An antibody Fv against a DUF86 domain-containing protein

The starting design is an antibody Fv that sits on a mostly helical face of a DUF86 domain-containing protein from Cellulomonadaceae. None of these antibodies has been made or assayed, so every structure and outcome is a prediction.

Target: MQRDRLFVTGMVDACVRIVHLTDGRDVTELERTPTEREALLWNFTVPGEAANQVSDDLRAAHPDVPWRHATSLRNRIVHGYWAIELDVLVSTARQVVPDMLERLRRAFAALDR

Starting design: VH: EVQLVQSGAEVKKPGESLKISCKGSGYDDSYARYHWVRQAPGQRLEWMGSIIIILKKTAYNQKFKDRFVFSLDTSVSTAYLQISSLKAEDTAVYYCARDDDEGLAYWGQGTTVTVSS VL: DIQMTQSPSSVSASVGDRVTITCSASQGIGKYLNWYQQKPGKAPKLLIYHASSLESGVPSRFSGSGSGTDFTLTISSLQPEDFATYYCQYGKPSSSTFGGGTKLEIK

Predicted complex (target, then binder):
Amino acid sequence: MQRDRLFVTGMVDACVRIVHLTDGRDVTELERTPTEREALLWNFTVPGEAANQVSDDLRAAHPDVPWRHATSLRNRIVHGYWAIELDVLVSTARQVVPDMLERLRRAFAALDR
Amino acid sequence: EVQLVQSGAEVKKPGESLKISCKGSGYDDSYARYHWVRQAPGQRLEWMGSIIIILKKTAYNQKFKDRFVFSLDTSVSTAYLQISSLKAEDTAVYYCARDDDEGLAYWGQGTTVTVSS
Amino acid sequence: DIQMTQSPSSVSASVGDRVTITCSASQGIGKYLNWYQQKPGKAPKLLIYHASSLESGVPSRFSGSGSGTDFTLTISSLQPEDFATYYCQYGKPSSSTFGGGTKLEIK
Repeated sequence: MQRDRLFVTGMVDACVRIVHLTDGRDVTELERTPTEREALLWNFTVPGEAANQVSDDLRAAHPDVPWRHATSLRNRIVHGYWAIELDVLVSTARQVVPDMLERLRRAFAALDR
Repeated sequence: EVQLVQSGAEVKKPGESLKISCKGSGYDDSYARYHWVRQAPGQRLEWMGSIIIILKKTAYNQKFKDRFVFSLDTSVSTAYLQISSLKAEDTAVYYCARDDDEGLAYWGQGTTVTVSS
Repeated sequence: DIQMTQSPSSVSASVGDRVTITCSASQGIGKYLNWYQQKPGKAPKLLIYHASSLESGVPSRFSGSGSGTDFTLTISSLQPEDFATYYCQYGKPSSSTFGGGTKLEIK
């Protein structure tokens, strides 16, 4: 229970940072700003690692959270160093992360009760 | 293990359309891509492009941007290649493949397309 | 766009020979280079990824080397089942190119 709260909080914080890092920045800008690009990469690994660590009970209670999608992207970043593509990261930040963040916030609220 | 099974051979006339299917199994990697690779008789492999499963985001080789359309039906784990306005030079074997983050580790058996009058 | 040039286009060799195939990129591609084997009527098979990493189940007589623009596939002791066409690939997932192929034939 306390471990699940820690992991979900970390996922929420990382998702907030991902949204911020890609707000108003396109792929071309991120190619030219290595600090922001590296921060974006790091913040994508946090939800994937946390999704591996949350309890089976939490996953079962919140099946609408895309636990496996977060894990899949983290695995590509960690193992696919040679194939990291900014346009995939930016597209994920815009198409997947906002909805995931909303669902994670609901899961956090349920844990807080 | 990932397995890819493609639809059967097609014989078509110039100007017709076709849609090749590639049914995958073992696709628990949401960020995998289906790739399409063409090989005309006696010729080299040509990478046509890819589509990312979760995003449905396409990347096309510039040569194949106009008449070739990639799509997915994730409910049945199937990728599609649609070719419109077929030409004789479209005669080839069309492969689907999936990457495993490193290279094209998994290949379909190929679909032979013959376009002749 | 990156062009991949393979050399030679064909080679005749005997069982037990050492065979070397080269692949050159028109510009630097780091280690984004893969090698495939293709037998007639069959789909290609991944042999080497990231220039030098051996795919699971591929015999250790196959090796790859190089980075940047120049890459080599070596078969240290040719076996009867190795007669095939070999392709290099610039393997960036969103922008990929195959080489022209090298046909390896029995002498």

Numbering runs sequentially along each chain, without an antibody scheme. Heavy-chain Tyr31 lies against target Ser72, Leu73, Arg76 and Val88 and hydrogen bonds to Thr92. Heavy-chain Asp29 and Asp99 form salt bridges with target Arg76, while heavy-chain Arg33 and light-chain Ser94 hold target Glu85. Light-chain Tyr32 rests on target Trp82 and Ala83. Each trial makes swaps in the parent, the best design so far, and is compared with it.

Trial 1, heavy-chain A32L with light-chain Y32H, ranks far worse. Light-chain Tyr32 hydrogen bonds to the backbone of target Trp82 and Ala83, whereas heavy-chain Ala32 only grazes target Arg76. The variant cannot be placed reliably, so its contacts offer no explanation.

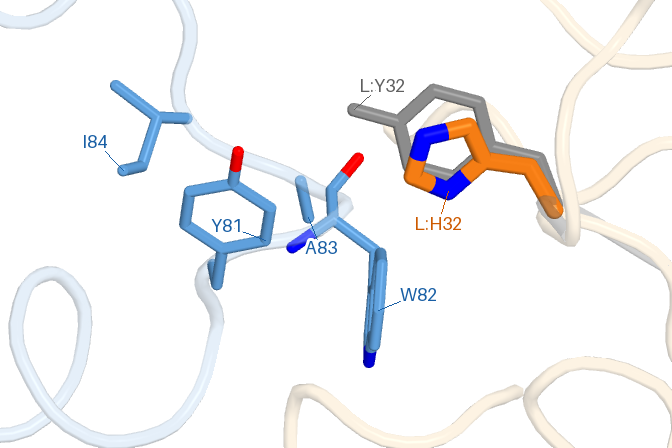
Light-chain Y32H overlaid on the parent's pose, with the old side chain gray, the new one orange and target Tyr81, Trp82, Ala83 and Ile84 blue. Dashes in these pictures mark polar contacts in a single prediction; the description keeps to bonds found in a majority of the models.

In trial 2, heavy-chain D100S/D101P, the modelled interface improves. Position 100 skims target Arg76 before and after, but Pro101 lies against target Arg76 and His79, where Asp101 scarcely reaches His79. The proline ring may add contact surface and stiffen the loop, though removing Asp100 could also contribute. Both swaps enter the parent.

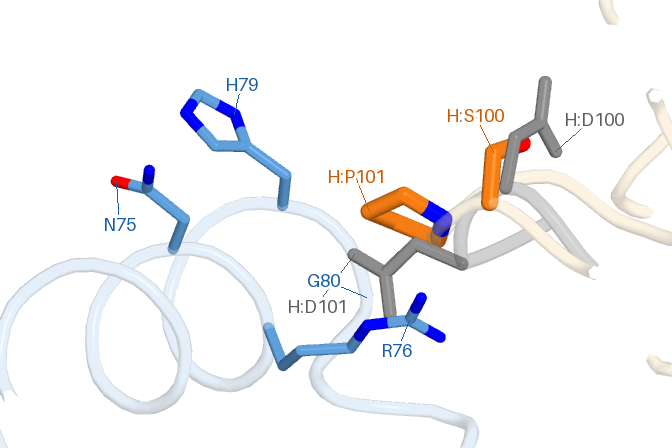
Heavy-chain D100S/D101P beside target Asn75, Arg76, His79 and Gly80.

Trial 3, heavy-chain Y31W/K57A, scores far below the parent. It replaces the tyrosine spanning target Ser72, Leu73, Arg76, Val88 and Thr92, and removes the lysine paired with target Asp87. Excess bulk or the missing charge could be responsible, but there is no dependable pose to inspect.

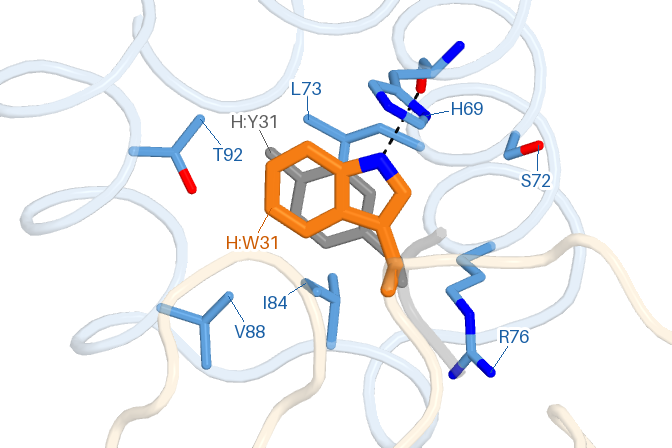
Heavy-chain Y31W among target Ser72, Leu73, Arg76, Val88 and Thr92.

Heavy-chain Y31F with light-chain Y32N, trial 4, is predicted to strengthen binding. Phe31 gives up the hydrogen bond to target Thr92 and the Val88 contact, but reaches His69, and its backbone hydrogen bond moves from Ser72 to Arg76. Asn32 keeps only the contact with target Trp82. A plain ring may suit the partly nonpolar patch around Phe31, although these contacts do not clearly explain the gain. Both swaps are carried forward.

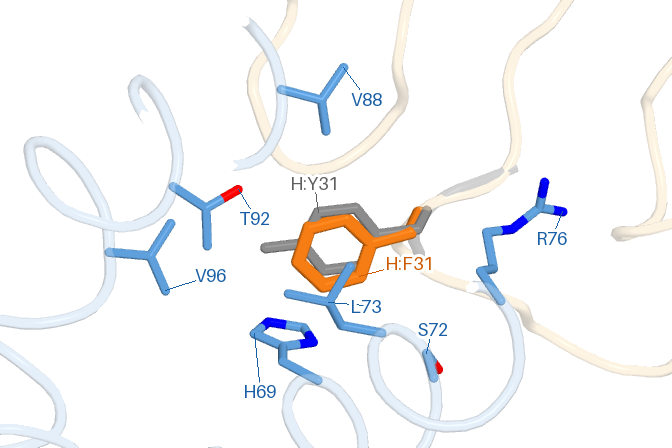
Heavy-chain Y31F among target His69, Ser72, Leu73, Arg76 and Thr92.

Trial 5, heavy-chain D28I/I52L, ranks better. Ile28 loses the aspartate's backbone hydrogen bond with target Arg68. Leu52 meets target Val88 as isoleucine does, and heavy-chain Phe31 now reaches that valine too. Closer hydrophobic packing there is a plausible reason, though neither swap is isolated. This design becomes the parent.

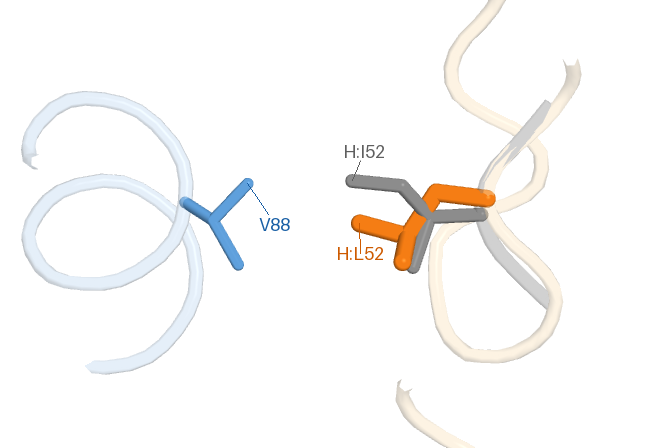
Heavy-chain I52L beside target Val88.

With heavy-chain A32V/P101S in trial 6, the modelled interface deteriorates sharply. Val32 stays marginal, like the alanine. Ser101 gains a hydrogen bond to the backbone of target His79 but leaves Arg76, which also loses heavy-chain Asp29 and Phe31. The new bond probably cannot repay that loosening around the arginine.

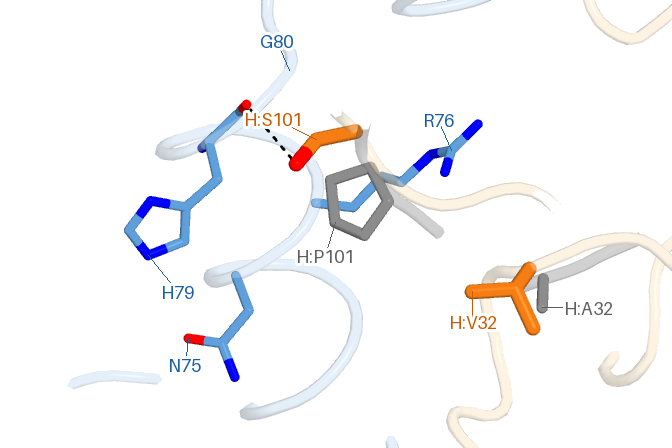
Heavy-chain A32V/P101S near target Asn75, Arg76, His79 and Gly80.

Trial 7, heavy-chain K56G with light-chain K31S, ranks about level with the parent, which stays. Neither position has a lasting contact with the target before or after, so these lysines seem to contribute little.

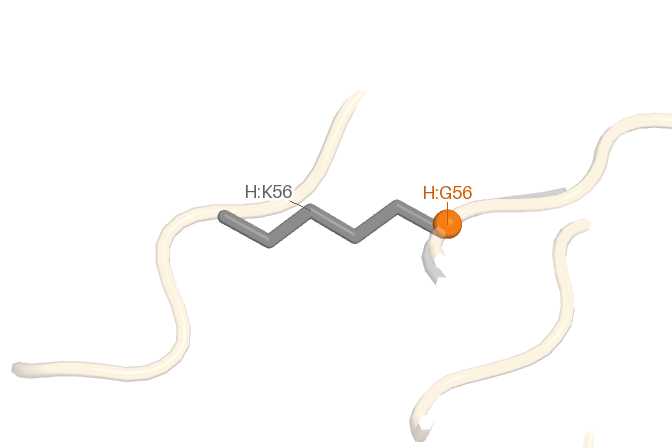
Heavy-chain K56G, with no target residue near enough to draw.

Trial 8, heavy-chain Y27W/L55T, is predicted to weaken binding greatly. Trp27 exchanges the tyrosine's hydrogen bond to target Ser72 for contact with Arg68 and His69. Thr55, apparently too short, loses the leucine's hold on target Ser91 and Gln95. The salt bridge from light-chain Lys92 to target Glu85 also goes.

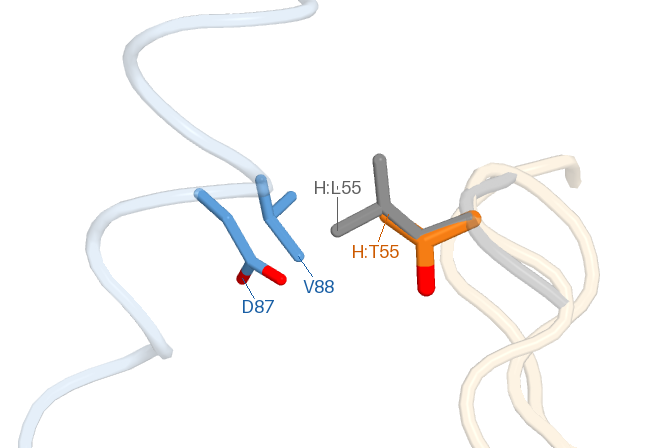
Heavy-chain L55T near target Asp87 and Val88, with the parent overlaid on the new pose.

Heavy-chain S30L with light-chain N32I, trial 9, ranks much worse. Leu30 still touches target His69 but cannot supply serine's hydroxyl for a hydrogen bond, and Ile32 only brushes target Trp82. Light-chain Lys92 again parts from target Glu85. Lost polar pairing may account for some of the drop.

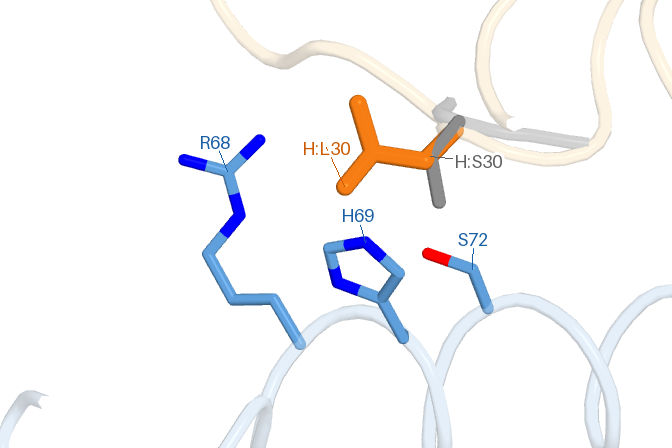
Heavy-chain S30L beside target Arg68, His69 and Ser72.

Trial 10, heavy-chain F31Y/E102D, scores about the same, and the parent is retained. Tyr31 recovers the hydrogen bond to target Thr92 but loses Arg76, while Asp102 drops the glutamate's glancing contacts with target His79 and Trp82. Either ring seems acceptable at position 31, which cautions against crediting trial 4 to phenylalanine alone.

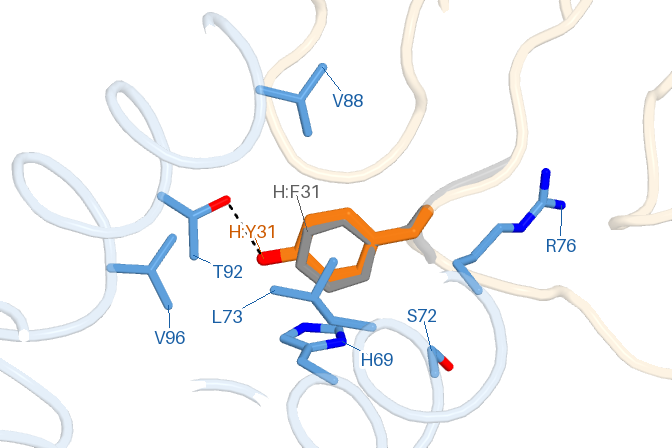
Heavy-chain F31Y among target His69, Leu73, Arg76, Val88 and Thr92.

In trial 11, light-chain N32I/S94Y, the design scores far below the parent. Ile32 maintains contact with target Trp82 this time. Tyr94 leans on target Glu85 without the serine's hydrogen bonds, and light-chain Lys92 and Pro93 let go of that glutamate. Heavy-chain Lys57 pairs with it instead, seemingly a poor substitute for the light-chain network.

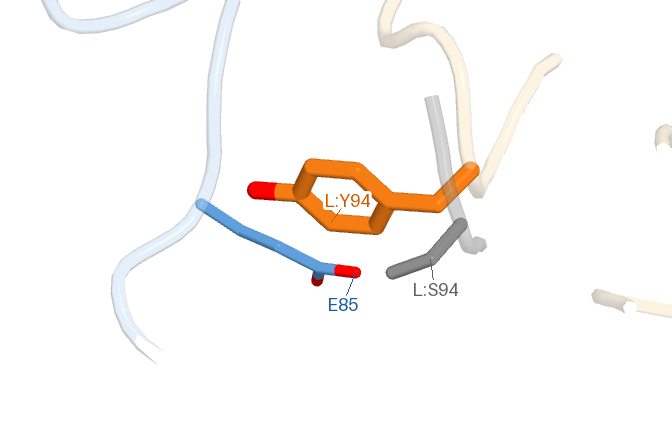
Light-chain S94Y beside target Glu85.

Trial 12, heavy-chain F31L with light-chain S94N, ranks far worse. Of the broad patch under the phenyl ring, Leu31 covers only target Leu73 and Arg76. Asn94 loses target Glu85, and heavy-chain Asp99 separates from target Arg76. Both the smaller footprint and the broken polar contacts are likely costs.

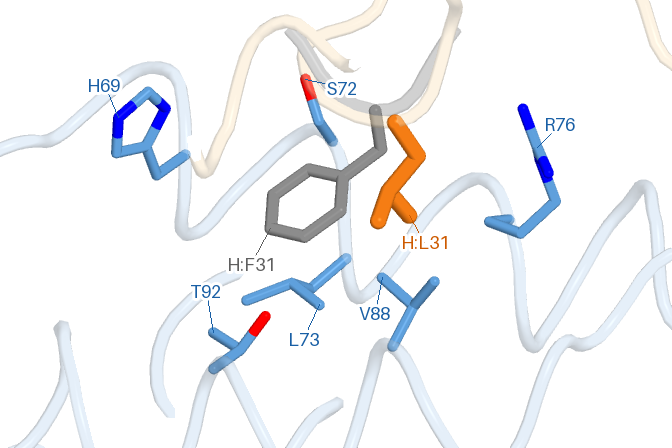
Heavy-chain F31L among target His69, Leu73, Arg76, Val88 and Thr92.

For trial 13, heavy-chain S100R with light-chain Y49L, predicted binding weakens greatly. Leu49 loses the framework tyrosine's contact with target Trp82. Arg100 finds no stable partner, and neighbouring Pro101 comes away from target Arg76 and His79. A long cationic side chain may unsettle a loop that faces an arginine.

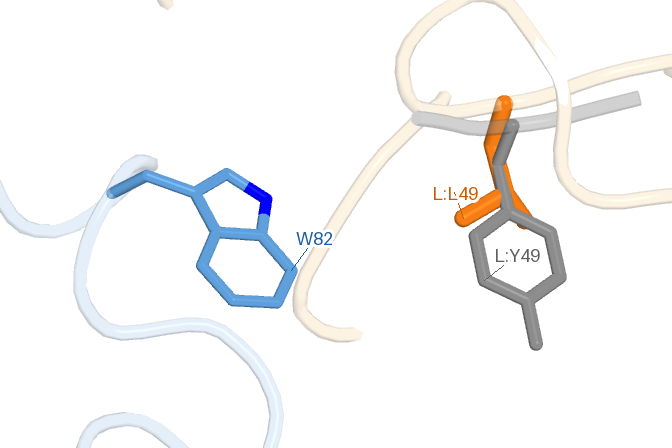
Light-chain Y49L beside target Trp82.

Trial 14 combines heavy-chain R33S with light-chain G91D, and the modelled interface deteriorates severely. Ser33 cannot replace the arginine's salt bridge to target Glu85, and Asp91 loses the glycine's faint contact with target Ala83. Light-chain Asn32 and Tyr49 also leave target Trp82. Making the binder more negative near a target glutamate is probably unfavorable.

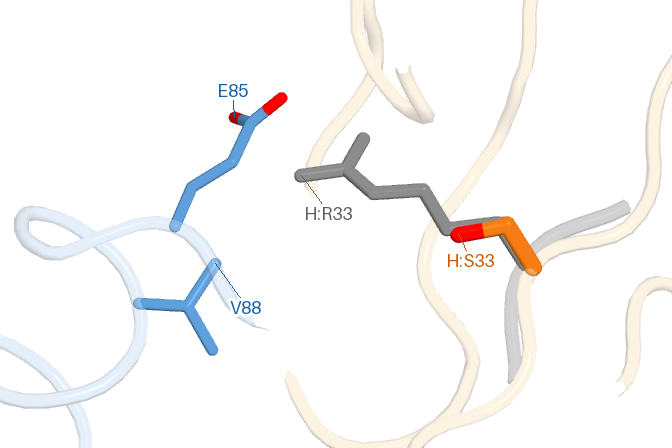
Heavy-chain R33S near target Glu85 and Val88.

Heavy-chain L55V/D99Y, trial 15, ranks much worse. The shorter Val55 keeps target Gln95 but loses Ser91. Tyr99 forfeits the aspartate's salt bridge and backbone hydrogen bond to target Arg76. That lost charge pair is a likely cause, though the two swaps cannot be separated.

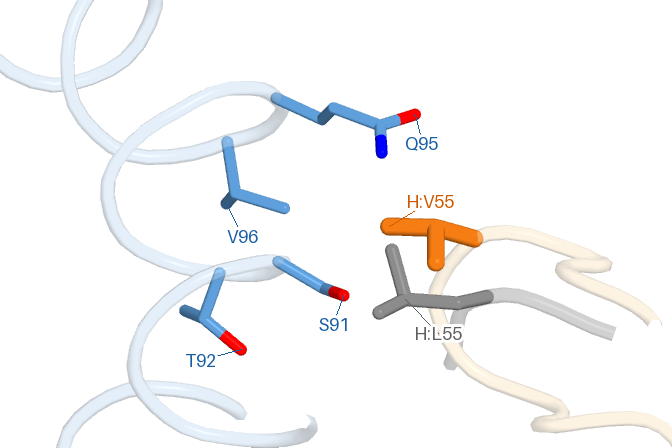
Heavy-chain L55V near target Ser91, Thr92, Gln95 and Val96.

Trial 16, heavy-chain L52I with light-chain N32Y, scores below the parent. These are the starting residues, yet their original contacts do not return: position 52 moves from target Val88 to Trp82, and position 32 from target Trp82 to Tyr81 and Ile84. Light-chain Tyr49 and His50 also lose the tryptophan, suggesting that the Fv settles into a less favorable position.

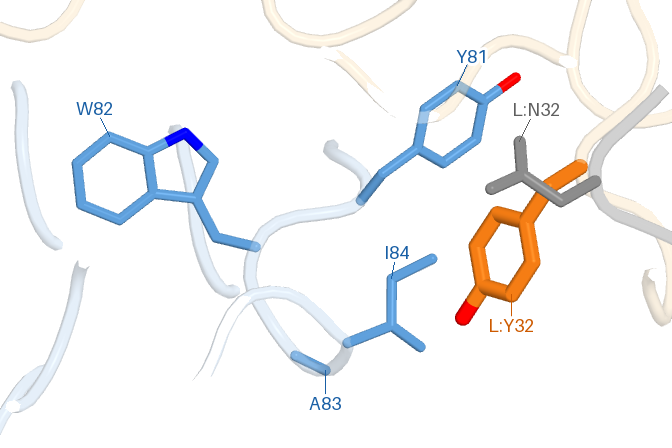
Light-chain N32Y beside target Tyr81, Trp82, Ala83 and Ile84.

Trial 17, heavy-chain P101E with light-chain P93K, is predicted to weaken binding sharply. Glu101 preserves the proline's contacts with target Arg76 and His79. Lys93 trades packing against target Ala83 and Glu85 for a backbone hydrogen bond to Glu85, and puts positive charge near Arg76. Repulsion is a plausible cost, as is the loss of the bridge from heavy-chain Arg33 to target Glu85.

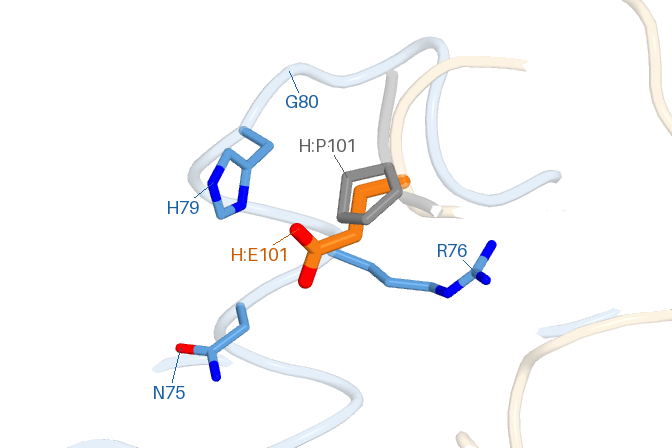
Heavy-chain P101E beside target Asn75, Arg76, His79 and Gly80.

Trial 18, heavy-chain D29T/F31W, ranks far worse. It removes an aspartate paired with target Arg76 and enlarges the central ring, and no trustworthy pose emerges. As in trial 3, tryptophan may be too bulky, but both trials also remove a salt bridge.

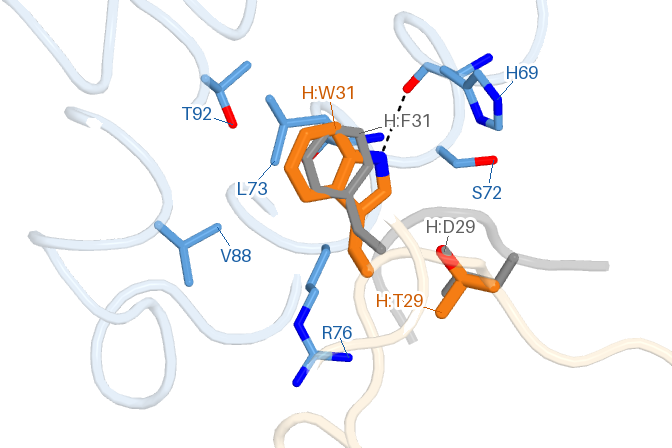
Heavy-chain D29T/F31W among target His69, Ser72, Leu73, Arg76 and Thr92.

The best design overall comes from trial 5. It carries heavy-chain D28I/Y31F/I52L/D100S/D101P and light-chain Y32N, ranks far better than the start and has a confidently predicted interface.

Final design: VH: EVQLVQSGAEVKKPGESLKISCKGSGYIDSFARYHWVRQAPGQRLEWMGSILIILKKTAYNQKFKDRFVFSLDTSVSTAYLQISSLKAEDTAVYYCARDSPEGLAYWGQGTTVTVSS VL: DIQMTQSPSSVSASVGDRVTITCSASQGIGKNLNWYQQKPGKAPKLLIYHASSLESGVPSRFSGSGSGTDFTLTISSLQPEDFATYYCQYGKPSSSTFGGGTKLEIK

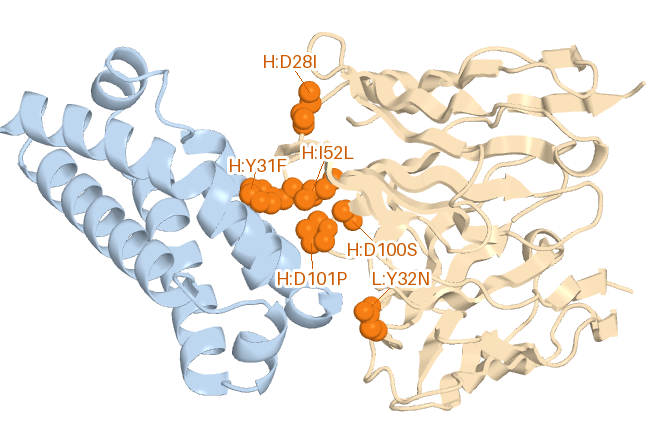
The final complex, with the target pale blue, the binder pale orange and side chains that differ from the start as orange spheres.

Against this target, the predictions favor phenylalanine or tyrosine at heavy-chain 31, covering the helical patch around target Leu73, Val88 and Thr92. Beside it, they favor heavy-chain Leu52 on target Val88, the reach of heavy-chain Leu55 to target Ser91 and Gln95, and hydroxyls at heavy-chain 27 and 30 for target Ser72 and His69.

The favored design also gives two target charges complementary partners. Target Arg76 takes aspartates at heavy-chain 29 and 99, with Pro101 alongside. Target Glu85 takes heavy-chain Arg33, light-chain Lys92 and the small, hydrogen-bonding light-chain Ser94. Between them in sequence, target Trp82 is cradled by light-chain Asn32, Tyr49 and His50.

The predictions argue against breaking those charge pairs, bringing positive charge near target Arg76, shortening heavy-chain Leu55, enlarging light-chain Ser94, or placing tryptophan or leucine at heavy-chain 31. Because every swap comes with a partner, these preferences for single positions remain inferences.